# Reading a nanobody interface, mutation by mutation

A nanobody sits against a metal-binding protein from Rhodoferax sp., possibly just one domain of it. Every structure and outcome here is a prediction, with no affinity measurement behind it.

Target: MRFILLLALWLVVGSLGHTTETQDTPTISLYAPRQCQPCADWAAQLAAAGYMLDWQEKEPAALRKIERWLNVPSGYESLHIARVKGYFLAGPIPMPAIQRLITEKPSARGLVRAEGGTIHLVGHDGRVVATPWP

Starting nanobody: QVQLQESGGGLVQAGGSLRLSCAASGTISSIIQTGWYRQAPGKERELVAGINLLGRLYYADSVKSRFTISRDNAKNTVYLQMNSLKPEDTAVYYCAALDLRGFPRYYWGQGTQVTVSS

Co-folded model of the target and the binder:
């Protein structure tokens, strides 16, 4: 008597049609002017990295008011401003710098982009930290 | 263009449940994120729940564990299951779809009233 296997059809596609729709993706609130292609390009990078966006269109005067409200230091006024996990992001911050910020959770106000393209923490005293952030 | 059609709002007693639906039609291939916003009288519009292209989810702290967002891609429909409703959840709920190709824009539904009585 031969007992032949064959459960070849027990390949349950248990995950088929199931996405891992897990919770608590960080949300980035992004404040940007109307018709801003650089803003949209940066937001697309955020979306591709898996962040949830809260896009808020603002006139330039309102953006300056938001910068003051977030205590962005003088000289770092930007085309767009964002917030994530209590930090500000002034201008087009690269994805690795954001990811490190969220992971390490430094005691700071946020990140700014310097003229040379380097990224820097802003301390709670409003000082830009001289050592680049990665 | 994208059209969003909302349904499922209404009056419910505290502790009750509602299910909101948002059916999308039109040129939806460029939508990167769909979400539910709400606005109570005298308050700013807030993002309550969202789902992005990667299937990642967001919930505002005030609704975590009570609300569940889901998506049916075959129907181009996003749902918000709202359980254990509180009077504080009373608001107009808007479905919103975010398109970032070209210039950034939201497409909005008409809004649906949710009223939670005590």
């Amino acid at each position: 008597m031969r007992f032949i296997l064959l459960l070849a059809l027990w390949l349950v596609v248990g995950s088929l049609g199931h996405t891992t729709e897990t919770q608590d993706t960080p949300t980035i609130s992004l404040y940007a002017p109307r018709q801003c292609q650089p803003c949209a390009d940066w937001a697309a990078q955020l979306a591709a990295a898996g962040y949830m966006l809260d896009w808020q269109e603002k006139e330039p005067a309102a953006l300056r008011k938001i910068e003051r409200w977030l205590n962005v230091p003088s000289g770092y006024e930007s085309l767009h401003i964002a917030r994530v996990k209590g930090y500000f992001l002034a201008g087009p911050i690269p994805m690795p710098a954001i990811q490190r910020l969220i992971t390490e959770k430094p005691s700071a106000r946020g990140l700014v982009r310097a003229e040379g393209g380097t990224i820097h923490l802003v301390g709670h005293d409003g000082r830009v930290v001289a050592t680049p952030w990665p | 263009q994208v059209q969003l059609q909302e349904s499922g709002g209404g009056l419910v007693q505290a502790g009750g449940s509602l299910r909101l639906s948002c059916a999308a039609s039109g040129t939806i291939s460029s939508i990167i994120q769909t979400g539910w916003y709400r606005q109570a009288p005298g308050k700013e519009r807030e993002l309550v729940a969202g789902i992005n292209l990667l299937g990642r989810l967001y919930y505002a702290d005030s609704v975590k564990s009570r609300f569940t967002i889901s998506r049916d891609n075959a129907k181009n429909t996003v749902y918000l299951q709202m359980n254990s409703l509180k009077p504080e959840d009373t608001a107009v709920y808007y479905c919103a779809a975010l398109d970032l190709r070209g210039f950034p824009r939201y497409y909005w539904g008409q809004g649906t009233q949710v009223t939670v009585s005590s």

Numbering runs sequentially along each chain, not by an antibody scheme.

The binder's CDR1 and CDR3 loops meet a target strand running from Met52 to Trp55, and CDR3 also reaches an alanine-rich helix. CDR2 lies along the target's Thr22 to Thr27, Gly50 and Met52. From the framework, Tyr37 hydrogen-bonds to target Asp54, and Lys64 forms a salt bridge with target Asp24. Each step is judged against the baseline, the best design so far.

## Q33N+G55D+L57T

Binder Gln33, in CDR1, rests on target Met52 and Leu53 and hydrogen-bonds to the Leu53 backbone. In CDR2, Gly55 grazes target Glu21, while Leu57 lies against Thr22 and pairs backbones with Thr25. Does Q33N+G55D+L57T make a better or a worse binder?

A worse one, by prediction. Asn33 keeps only Met52, Asp55 finds no steady partner, and Thr57 merely brushes the target. The lost hydrogen bonds may outweigh new packing by binder Ile32 and Leu47, but no single mutation can be blamed.

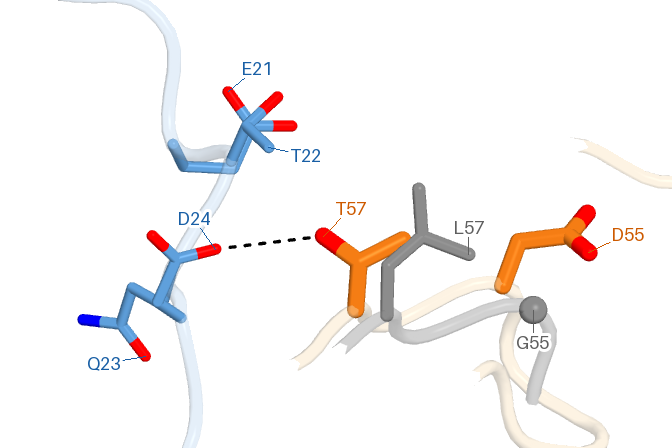
L57T and G55D near target Glu21 to Asp24, with old side chains gray, new ones orange and target residues blue. Here and below, any dashes link polar atoms that lie close in one sampled model; only those that persist from model to model count as bonds in the text.

## L100A

The binder's Leu100, in CDR3, leans on Ala43 of the target helix. How does L100A affect recognition?

Predicted recognition suffers. Ala100 only skims target Ala44. A patch of alanines offers shallow, nonpolar surface, and a lone methyl group probably cannot cover it as leucine does.

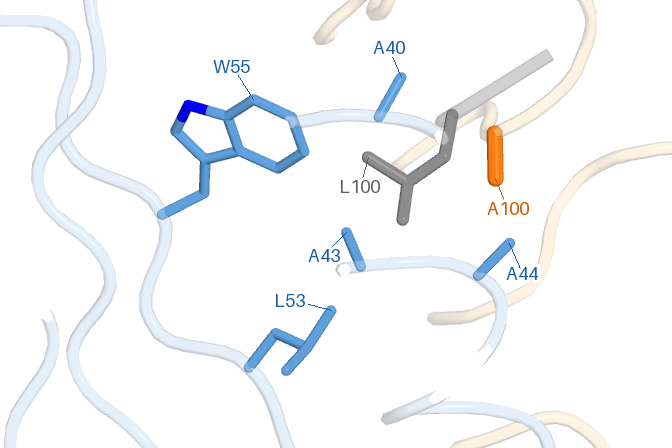
L100A beside target Ala40, Ala43, Ala44, Leu53 and Trp55.

## G55N+R56T+L100Y

Binder Arg56, in CDR2, lies across target Thr25 and Gly50, while Gly55 grazes Glu21 and Leu100 meets Ala43. Any binding penalty from G55N+R56T+L100Y?

Yes, a large predicted penalty, and no reliable binding arrangement emerges. Threonine may be too short to replace arginine, or tyrosine too bulky against the helix; this step cannot separate the possibilities.

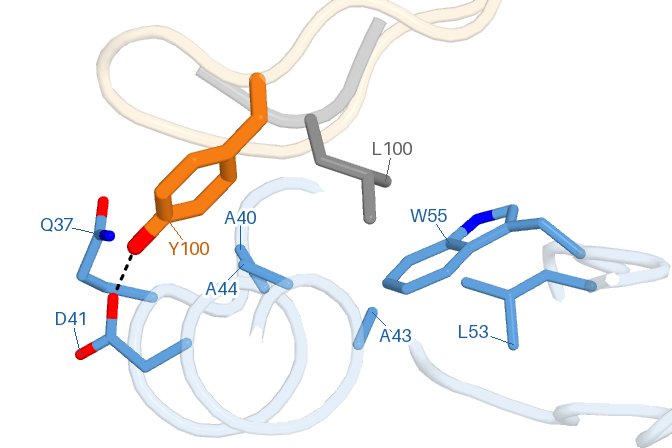
L100Y among target Gln37, Ala40, Asp41, Ala43, Ala44, Leu53 and Trp55.

## I32V

The binder's Ile32, in CDR1, makes glancing contact with Ala47 on the target helix. Would I32V disrupt binding?

No, modelled binding looks undisturbed. Val32 settles against Ala47, while binder Tyr37 loses its hydrogen bond to target Asp54. Either branched hydrophobic side chain seems to suit this spot. The starting design remains the baseline.

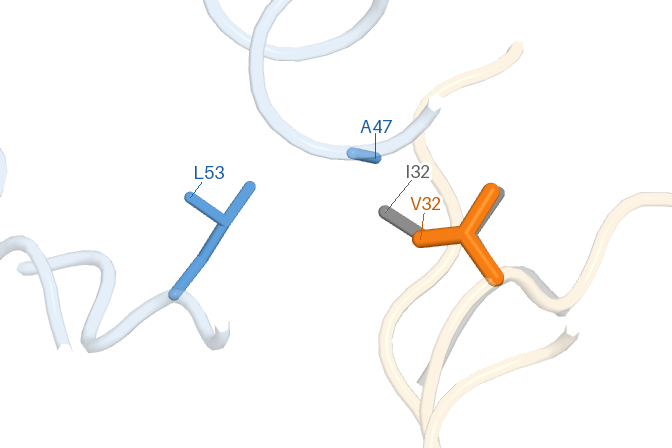
I32V next to target Ala47 and Leu53.

## Q33V

Binder Gln33 both covers target Met52 and Leu53 and hydrogen-bonds to the Leu53 backbone. Does Q33V make the binder weaker?

Yes, far weaker in the prediction, with no dependable placement on the target. Valine is hydrophobic, but it is short and lacks an amide. Glutamine's reach and its ability to satisfy a strand's backbone are the likely missing ingredients.

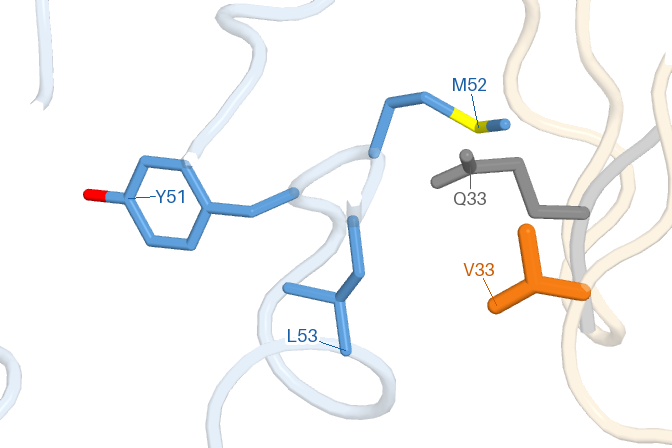
Q33V beside target Tyr51, Met52 and Leu53.

## N52T+L57T+Y58K

In CDR2, binder Asn52 hydrogen-bonds to the target's Gly50 backbone and touches Met52. Leu57 meets Thr22 and Thr25, and Tyr58 covers Thr27 and Met52. Is the binder better or worse with N52T+L57T+Y58K?

Better, as computed, and this becomes the baseline. Thr52 keeps Met52, Thr57 keeps the backbone bond to Thr25, and Lys58 lies against target Asp24. Binder Ile32 now rests on Ala47, though Tyr37 lets go of Asp54. A positive charge near an aspartate plausibly helps, even without a salt bridge, but the credit belongs to the trio.

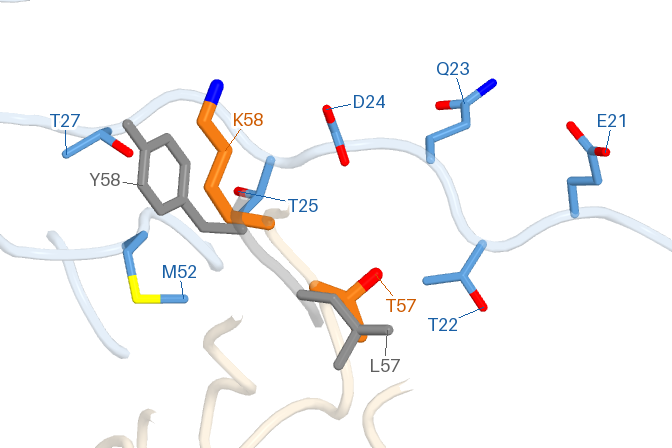
L57T and Y58K near target Glu21 to Thr25, Thr27 and Met52.

## I51N+G102V+Y106R

Binder Ile51, in CDR2, just reaches target Met52. In CDR3, Gly102 skims Ala40, and Tyr106 lies against Trp55 and hydrogen-bonds to its backbone. What does I51N+G102V+Y106R do to recognition?

Recognition suffers greatly in the model. Asn51 and Val102 make only faint contact. Arg106 gains a salt bridge with target Asp54 and a hydrogen bond to the Leu53 backbone, but the binder shifts, and its Ile32, Arg56 and Lys58 each lose packing. Removing the aromatic partner of Trp55 may contribute; a new salt bridge does not guarantee a better interface.

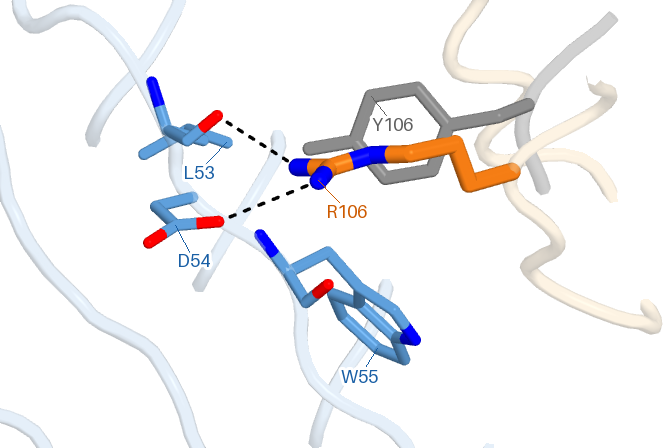
Y106R alongside target Leu53, Asp54 and Trp55.

## Q33N+T52N+L54V

Binder Gln33 holds target Met52 and Leu53, Thr52 touches Met52, and Leu54, in CDR2, brushes Ala47 to Gly50. Does Q33N+T52N+L54V carry a binding penalty?

Yes, a heavy one is predicted. Asn52 recovers the bond to the Gly50 backbone, and Val54 grazes only Gly50. Asn33 keeps the Leu53 backbone bond this time but no longer packs against that residue. Both designs with Asn33 lose this packing, hinting that length matters, though neither isolates the mutation.

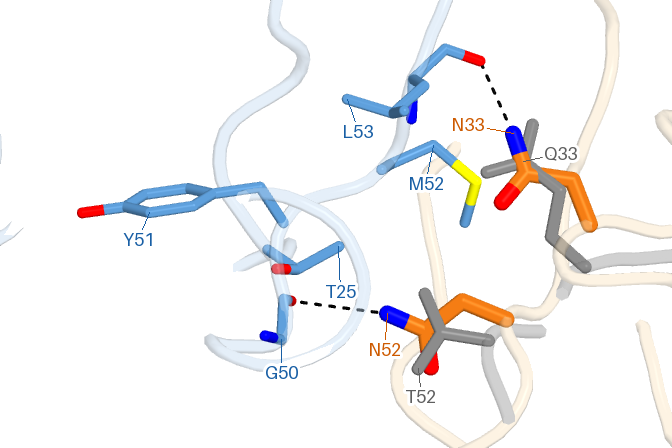
Q33N and T52N near target Thr25 and Gly50 to Leu53.

## I28T+I32V+R101S

Binder Ile32 rests on target Ala47, while Ile28 in CDR1 and Arg101 in CDR3 have no lasting partner. Would I28T+I32V+R101S disrupt binding?

No, it enhances predicted binding, and all three carry forward. Val32 stays on Ala47, and Thr28 and Ser101 remain out of steady contact. The contacts do not explain the gain. I32V alone was neutral on the earlier baseline, so the other mutations or the combination may be responsible.

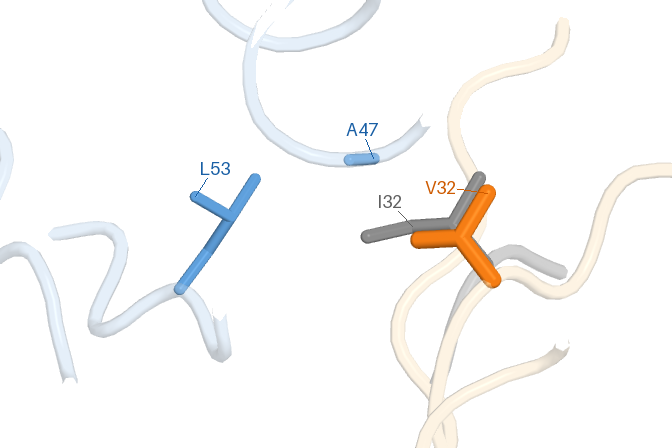
I32V beside target Ala47 and Leu53.

## G55D+R56E+L100K

On this baseline, binder Arg56 spans target Thr25 and Gly50 and hydrogen-bonds to the Ala49 backbone. Leu100 meets Ala44, and Gly55 has no steady contact. Does G55D+R56E+L100K weaken the binder?

Yes, the model makes it much weaker. Glu56 and Lys100 hardly reach the target, and Asp55 has no partner. The binder moves, gaining framework contacts while its Pro104 loses packing on target Trp55 and Tyr106 loses the backbone bond there. Glutamate cannot donate arginine's hydrogen bond, and lysine's charge is a poor match for alanines; either could contribute.

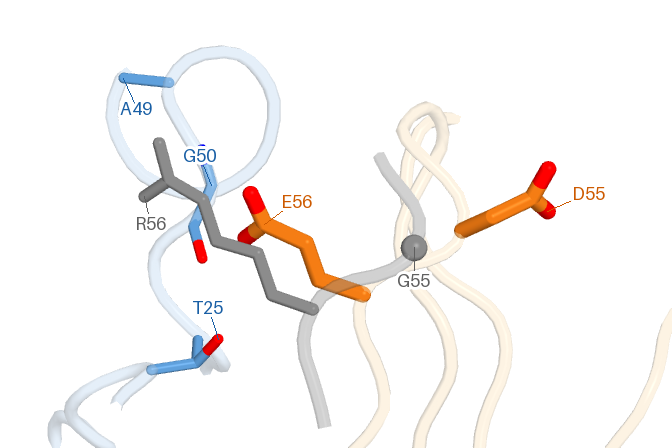
R56E and G55D near target Thr25, Ala49 and Gly50.

## S30G

The binder's Ser30, in CDR1, has no steady contact with the target. Better or worse with S30G?

The prediction is a better binder, which becomes the baseline. Gly30 has no steady contact either, so the interface offers no direct explanation. Glycine permits unusual backbone angles and might let the loop settle more comfortably.

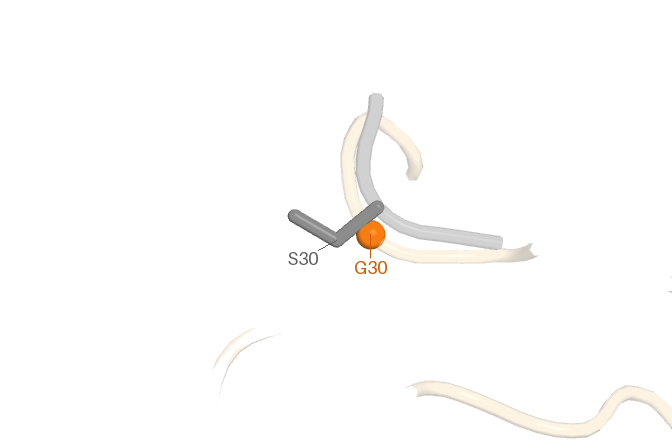
S30G, with no target residue close enough to be drawn.

## Q33Y+P104I+Y106M

Binder Gln33 grips target Met52 and Leu53. In CDR3, Pro104 touches Ala40 and Trp55, while Tyr106 lies against Trp55 and bonds to the backbones of Leu53 and Trp55. How does recognition fare with Q33Y+P104I+Y106M?

Computed recognition suffers severely, leaving no trustworthy arrangement. The amide, the rigid proline and the tyrosine ring all go at once. Hydrophobic bulk alone seems a poor substitute, although their separate contributions remain unknown.

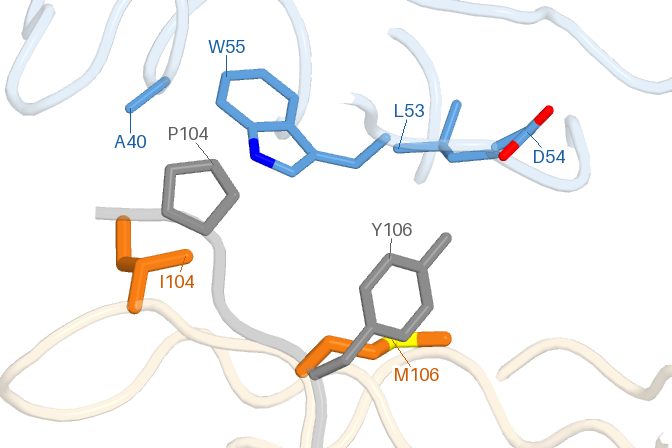
P104I and Y106M, laid onto the earlier design's pose, near target Ala40 and Leu53 to Trp55.

## L98G

The binder's Leu98, in CDR3, presses against target Leu53. Any binding penalty from L98G?

Yes, a steep predicted penalty, and the model cannot place the binder with confidence. Glycine removes the whole side chain, probably leaving a gap in the hydrophobic packing and perhaps loosening CDR3.

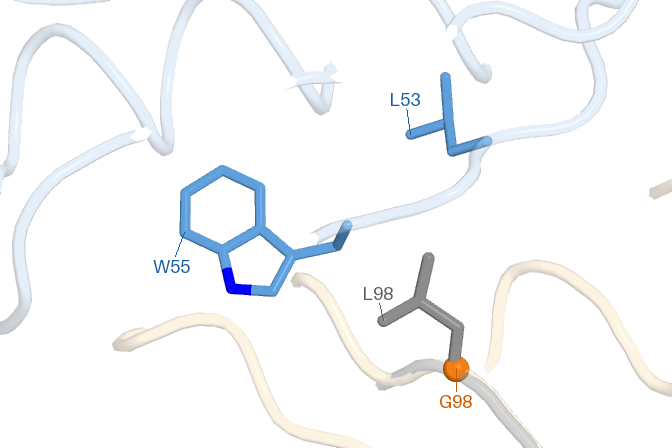
L98G, laid onto the earlier design's pose, beside target Leu53 and Trp55.

## L54A+G55D+R105K

Binder Leu54 lightly touches target Ala47, Ala48 and Gly50. Gly55 and CDR3's Arg105 lack steady partners. Would L54A+G55D+R105K disrupt binding?

No, predicted binding stays about level, and the baseline stands. None of the new residues holds the target, though binder Tyr59 gains a backbone hydrogen bond to target Asp24. These positions seem peripheral enough to tolerate such changes.

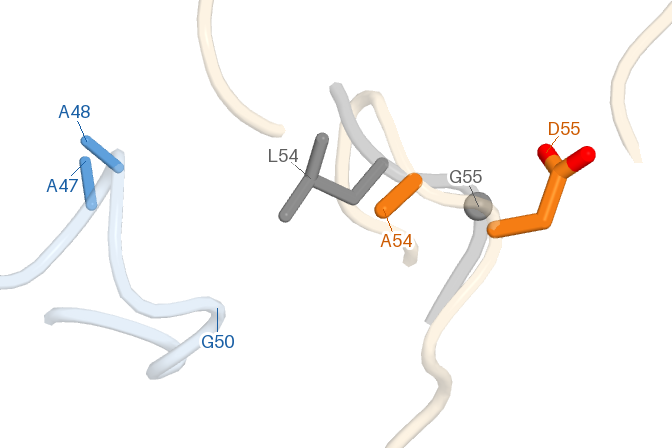
L54A and G55D near target Ala47, Ala48 and Gly50.

## G55D

Binder Gly55 has no regular partner on the target. Does G55D alone make the binder weaker?

No, modelled binding is essentially unchanged, and the mutation is not kept. Asp55 stays unengaged, and the Tyr59 bond to target Asp24 appears again. This suggests that the earlier losses involving G55D owed more to its companions, although the baselines differed.

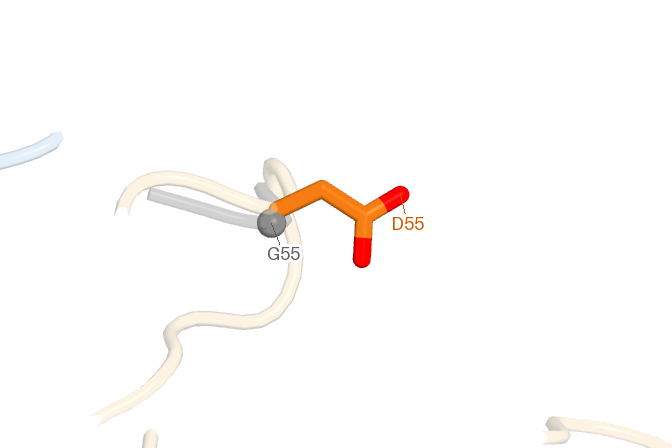
G55D, with no target residue near enough to be drawn.

## What this target wants

The best design carries I28T+S30G+I32V+N52T+L57T+Y58K+R101S. It is predicted to bind far better than the start, with a confidently modelled interface.

Final nanobody: QVQLQESGGGLVQAGGSLRLSCAASGTTSGIVQTGWYRQAPGKERELVAGITLLGRTKYADSVKSRFTISRDNAKNTVYLQMNSLKPEDTAVYYCAALDLSGFPRYYWGQGTQVTVSS

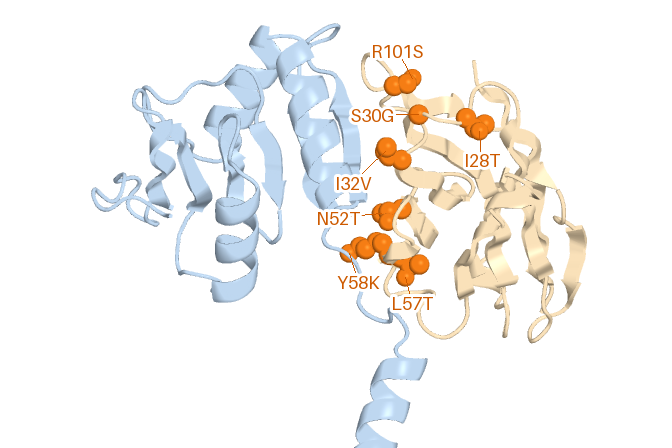
The whole final complex, with the target pale blue, the binder pale orange and side chains that differ from the start as orange spheres.

The predictions favor a firm hold on the target's Met52 to Trp55 strand. Single mutations support a long, hydrogen-bonding glutamine at binder position 33 and a substantial hydrophobic side chain at 98. Pro104 and Tyr106 supply rings against target Trp55, though they were changed only in combinations. Toward the helix, the models favor valine or isoleucine at binder position 32 and leucine over alanine at 100, while Phe103 covers target Gln35 to Gln37.

Along CDR2, the favored set is Thr52 on target Met52, a long Arg56 across Thr25 and Gly50, and Thr57 pairing backbones with Thr25. Binder Lys58 and Lys64 place positive charge beside target Asp24. Away from the contacts, Gly30 is favored, and positions 54, 55 and 105 accept some change.

The predictions argue against shortening the side chains at binder positions 33, 98 and 100 and, more tentatively, against an acid at 56, a charge at 100 or giving up the ring at 106.